Q: The target is a TIR domain-containing protein from metagenomes, possibly one domain of it: MNLSEGPIDIELLKRKMAGAHSLLIMLSNEYIEGMKDPEDEYHLGLNVQIQQAAKGEQDVYLLIRRPIEKDNFSLVMDMLAGSRLKTIVFFDPEDKEDTEMATRIIRFAMASWA

The starting binder is a nanobody, numbered sequentially rather than by an antibody scheme: EVQLQASGGGFVQPGGSLRLSCAASGATFSDGSMGWFRQAPGKEREFVSAIIEYPFDFHYYADSVKGRFTISRDNSKNTVYLQMNSLRAEDTATYYCAWSRAVLAFGEYAYWGQGTQVTVSS

What does the site look like?

A: It includes a target strand, T87 to F90, helical residues such as F73, M77, M101 and I105, and loop residues such as R66 and K86. Every structure and binding effect here is computed, not measured. The starting binder, our first running best, cannot be placed reliably on the target.

Q: What do A105G, F106V and G107M do in CDR3?

A: The variant comes out behind in the prediction, so the start stays. Neither has a dependable pose, leaving no contacts to explain the difference.

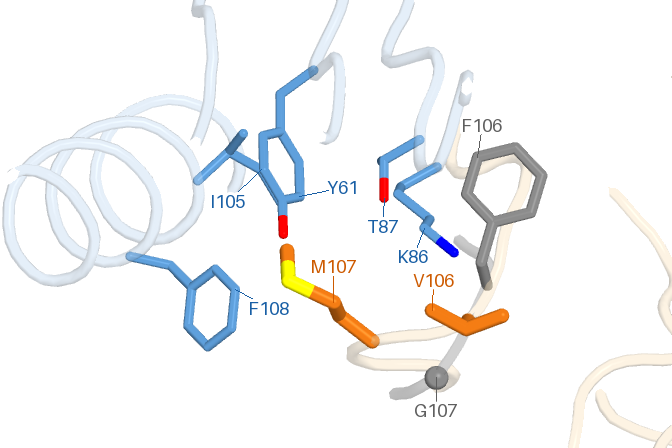
F106V and G107M near target K86, T87 and F108, with old side chains gray, new ones orange and target residues blue. Dashes in these pictures mark polar contacts in a single prediction; only those that persist from model to model count as bonds in the text.

Q: And I52R and F56V in CDR2, with E108N in CDR3?

A: Computed binding goes up, making this the running best. A definite pose appears: V56 rests against target K70 and F73, and N108 grazes target F108. R52 meets target F90, despite lying near the similarly charged R66. No single mutation can be credited.

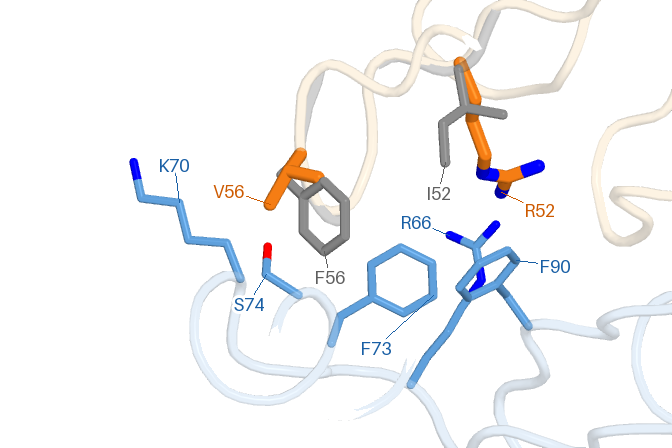
F56V and I52R beside target R66, K70, F73 and F90.

Q: What about D31G in CDR1, with Y54N and R101Y?

A: This is expected to be a much weaker binder, and its pose is uncertain. In the running best, D31 skims target R66, R101 forms a salt bridge with target D98, and Y54 lies against target R66 and I68, hydrogen-bonding to the latter's backbone. Losing that broad aromatic surface may contribute.

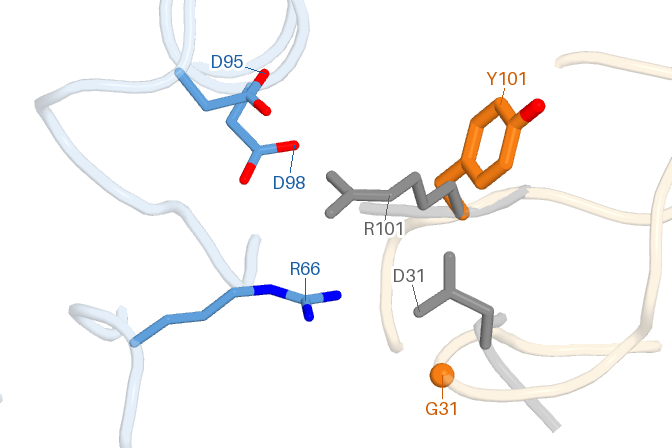
R101Y and D31G near target R66, D95 and D98.

Q: How do R101Y, A102Y and F106W fare?

A: The predicted effect is negative, with no reliable placement. A102 had touched target M101 and hydrogen-bonded to target F90, backbone to backbone; F106 had a similar bond with target K86. Larger rings might disturb this close approach.

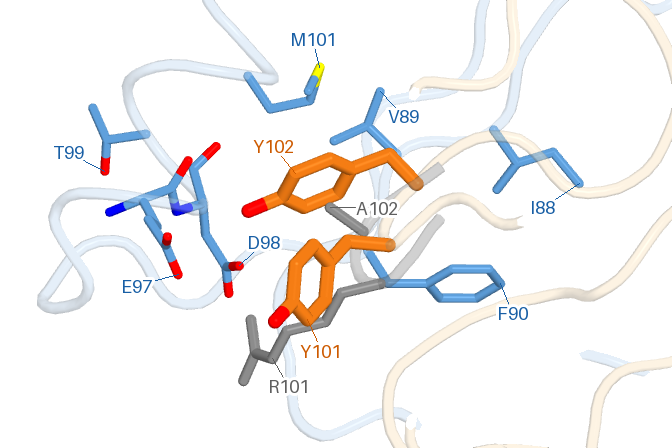
A102Y and R101Y near target F90, D98 and M101.

Q: What happens with R52L, V103I and A105I?

A: Computed binding is about unchanged, and the running best stands. L52 keeps the target F90 contact without the charge repulsion. Residue 103 moves from target M101 to F90, residue 105 trades target T87 for a faint touch on K86, and A102 loses its backbone bond. Gains and losses may cancel.

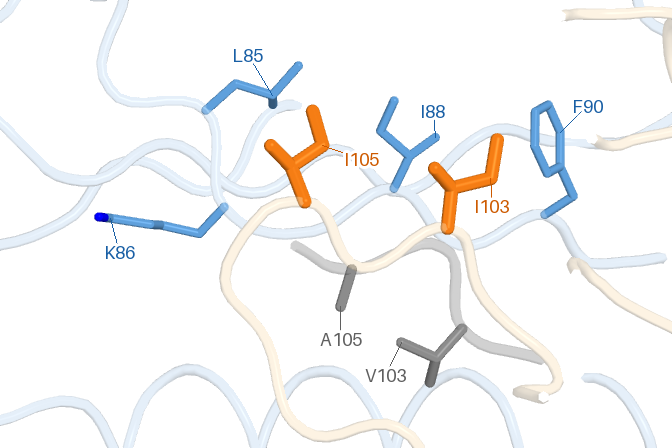
V103I and A105I beside target K86, I88 and F90.

Q: And Y54G, V56I and F106L?

A: They come out far behind in the prediction, without a trustworthy pose. Glycine removes the ring that met target R66 and I68, while the side chains facing target F73 and L85 also change. Any of these could contribute.

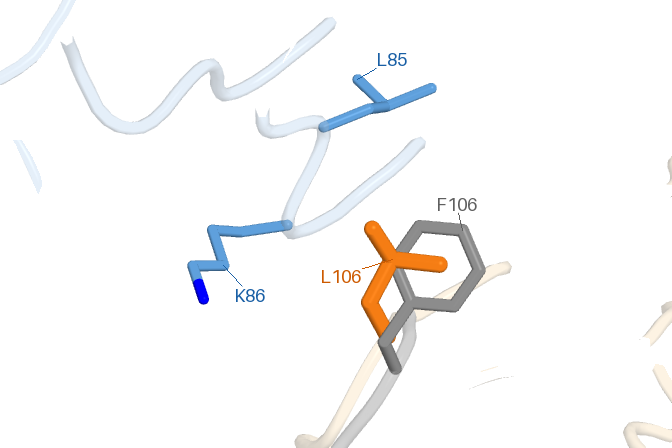
F106L beside target L85 and K86.

Q: What of F58L, R101N and L104T?

A: Computed binding goes down and the pose becomes unclear. F58 had nestled against target F73 and M77, L104 against target I88, and R101 had its salt bridge. Smaller or more polar replacements plausibly cover those hydrophobic residues less well.

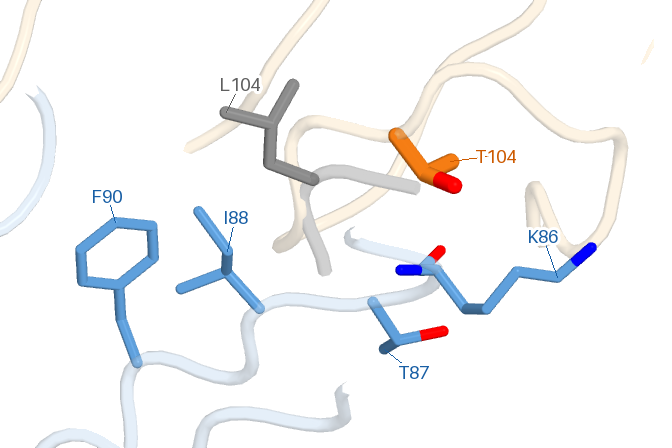
L104T near target T87, I88 and F90.

Q: How about Y54S, V103I and N108E?

A: A weaker binder is expected, with no settled placement. Serine cannot span target R66 and I68 as tyrosine did, but the residues touching target M101 and F108 change too, so the cause is unresolved.

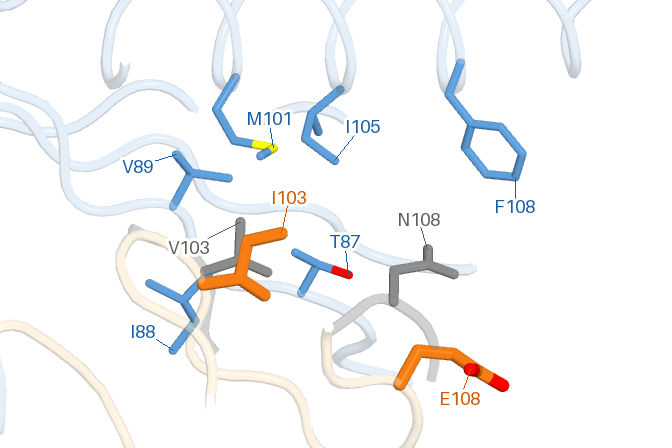
V103I and N108E near target V89, M101 and F108.

Q: What does pairing A105I with F106G do?

A: The predicted effect is positive, and both join the running best. Alanine had touched only target T87; isoleucine also reaches I88 and hydrogen-bonds to its backbone. G106 gives up phenylalanine's contacts with target L85 and K86, now just brushing K86. Glycine may let its neighbor settle along the strand, since A105I brought no net gain in the earlier variant that kept F106.

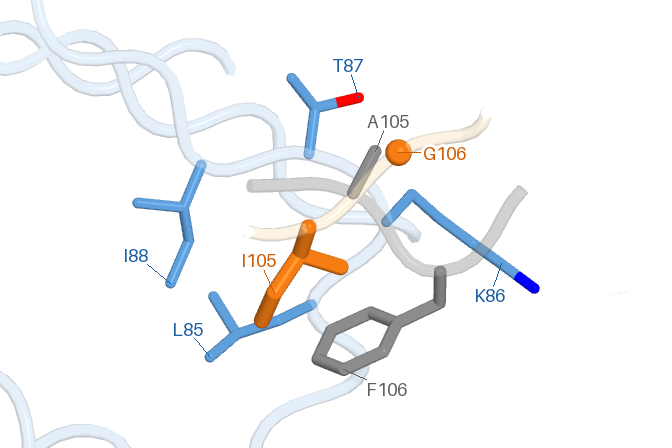
A105I and F106G beside target K86, T87 and I88.

Q: What about R52F, Y54H and L104F?

A: Computed binding falls sharply, and no dependable pose remains. R52 and L104 had both touched target F90, with L104 also bonded to the target I88 backbone. Rigid rings may fit poorly there, though Y54's contacts are also at stake.

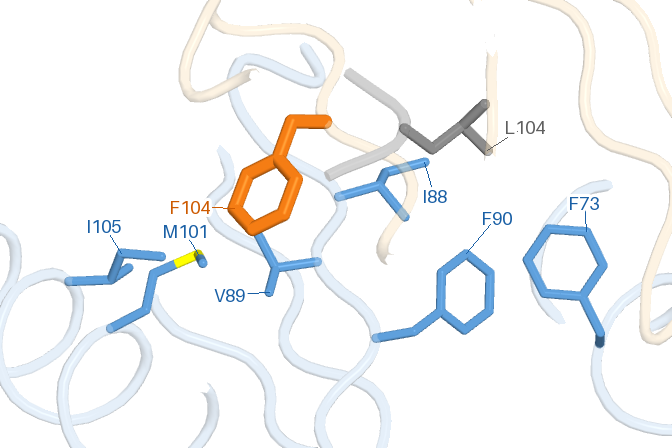
L104F near target I88, V89 and F90.

Q: And R101Q with L104Y?

A: The pair is expected to bind much more weakly. The model cannot place this variant, which removes the charge that paired with target D98 and enlarges the side chain facing target I88 and F90.

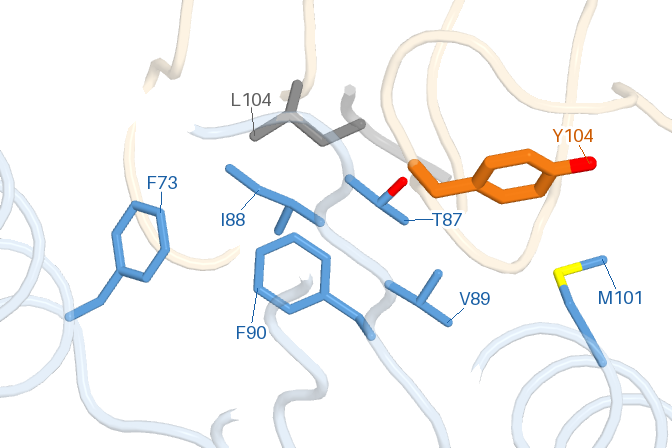
L104Y near target T87, I88 and F90.

Q: What about V103I with L104Y?

A: This lands far behind in the prediction, so the running best is unchanged. CDR3 slips along the strand: residue 103 leaves target V89 and M101 and takes over L104's backbone bond to I88 and its contacts with I88 and F90. Y104 moves to target T87. These contacts alone do not explain the drop.

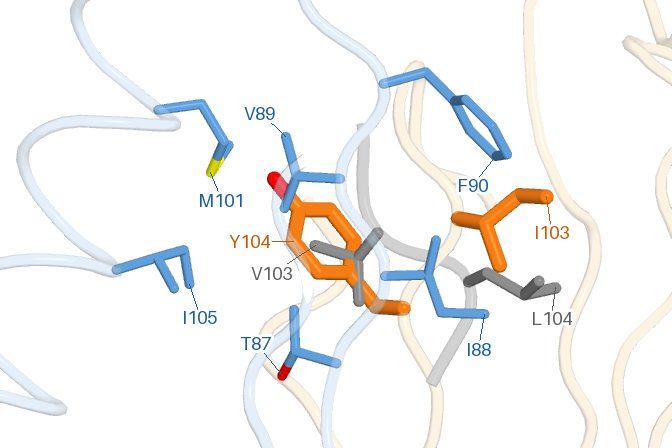
L104Y and V103I beside target T87, I88 and F90.

Q: And S100G, V103I and L104Y together?

A: Computed binding rises greatly, and all three enter the running best. Again I103 bonds to the target I88 backbone and Y104 meets target T87. The pose shifts: binder V56 gains target F90, F58 gains I88, and framework Y60 gains M77, while Y54 loses I68 and P55 loses F73.

Only S100G separates this from the previous variant, so it makes the difference in this combination. Neither serine nor glycine steadily touches the target, suggesting that glycine's backbone freedom lets the loop accommodate the new alignment.

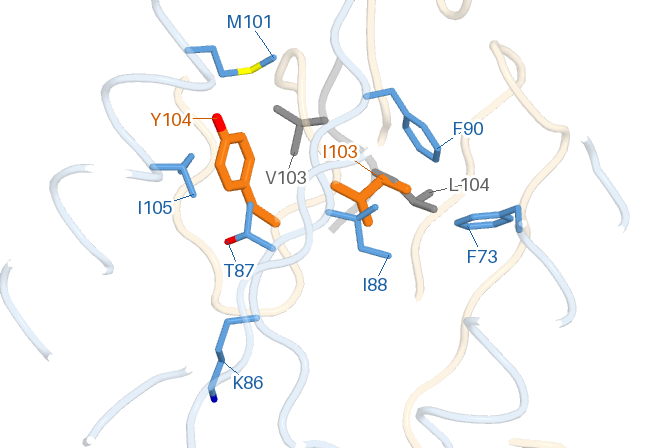
V103I and L104Y beside target T87, I88 and I105.

Q: What do D31T, R101Q and A110P do?

A: The variant comes out ahead in the prediction and becomes the running best. R101's salt bridges to target D95, E97 and D98 disappear, and glutamine only brushes target M101 and I105. Positions 31 and 110 make no lasting contact before or after. However, Y54 gains a hydrogen bond to target R66, and Y104 reaches target I105. The salt bridges appear dispensable here, though the credit cannot be divided.

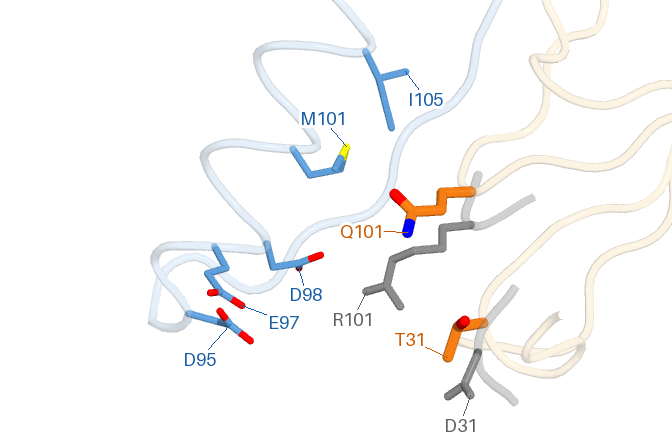
R101Q and D31T with target D95, E97, D98 and M101.

Q: How do Y54R, Q101D and G106L fare?

A: The predicted effect is strongly negative, and the pose is unreliable. Arginine replaces the hydrogen-bonding partner of target R66 with a like charge, and aspartate lands near an acidic target patch. Leucine might also hinder G106's backbone bond with target K86.

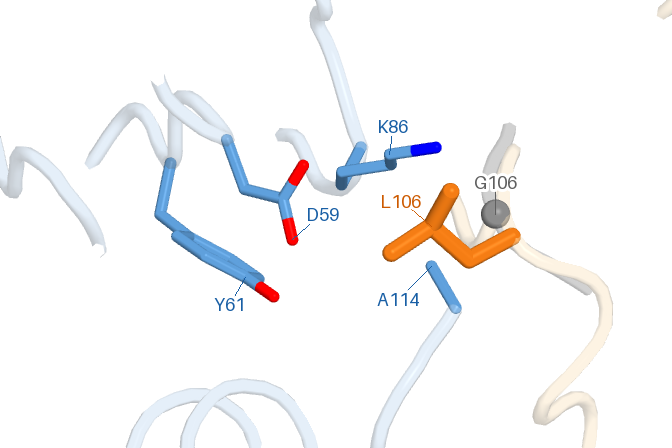
G106L near target Y61 and K86.

Q: And Y54R with V56L and F58S?

A: Computed binding drops steeply. Position 54 loses target R66 and finds no steady partner. Position 56 keeps target F73 but exchanges K70 and F90 for I68. Where F58 covered target F73, M77 and I88, serine merely grazes F73. Binder Y60 picks up I88, apparently too little compensation.

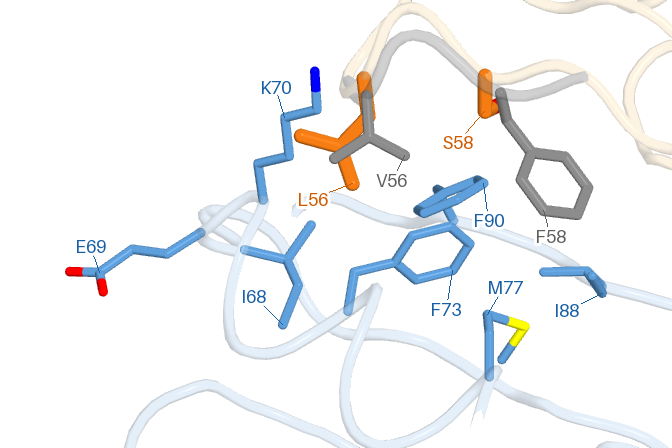
V56L and F58S beside target F73, M77, I88 and F90.

Q: What about A102I, Y104Q and I105W?

A: A far weaker binder is expected, with no clear placement. Binder A102 had met target V89, Y104 target T87 and I105, and binder I105 target L85 and K86. Added bulk at 102 and 105, or the lost ring at 104, could upset this fit.

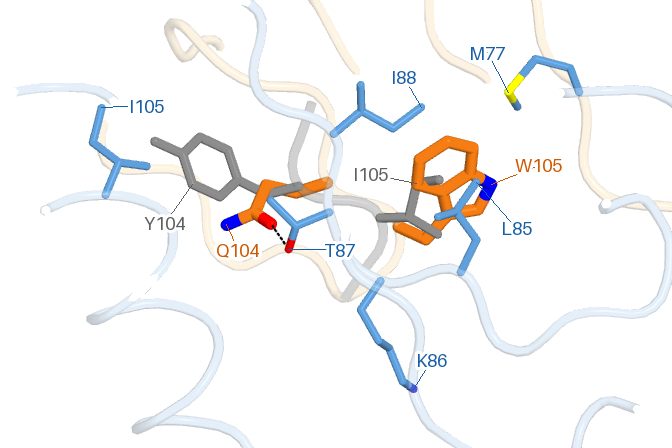
I105W and Y104Q near target L85, K86, T87 and I105.

Q: Which design is best overall?

A: The variant that added D31T, R101Q and A110P. It also carries I52R, F56V, E108N, A105I, F106G, S100G, V103I and L104Y, has a confidently modelled interface, and comes out far ahead of the start in the prediction.

Its sequence is: EVQLQASGGGFVQPGGSLRLSCAASGATFSTGSMGWFRQAPGKEREFVSAIREYPVDFHYYADSVKGRFTISRDNSKNTVYLQMNSLRAEDTATYYCAWGQAIYIGGNYPYWGQGTQVTVSS

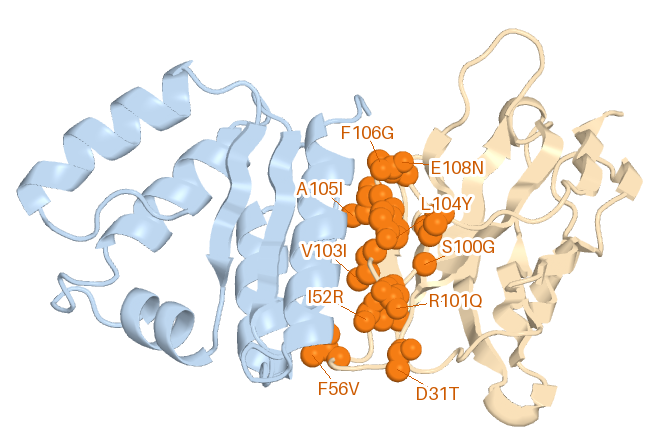
The final complex, with the target pale blue, the binder pale orange and side chains that differ from the start as orange spheres.

Q: What does this target want from a binder?

A: The predictions favor a CDR3 running along the target's strand, with backbone hydrogen bonds from binder I103 to target I88 and from binder I105 and G106 to target K86. They favor small alanine at 102, branched hydrophobic residues at 103 and 105, and glycine at 106. Tyrosine at 104 is favored only in the company of glycine at 100, and position 101 need not be charged.

Around CDR2, they favor tyrosine at 54 against target R66, and compact valine at 56 with aromatics at 58 and 60 covering the patch formed by target F73, M77, I88 and F90. Binder R52 and P55 add contact with F90.

Avoid replacing Y54, shrinking F58, enlarging A102 or putting tryptophan at 105 or 106. Each appears only in variants predicted to bind more weakly, though always alongside other mutations.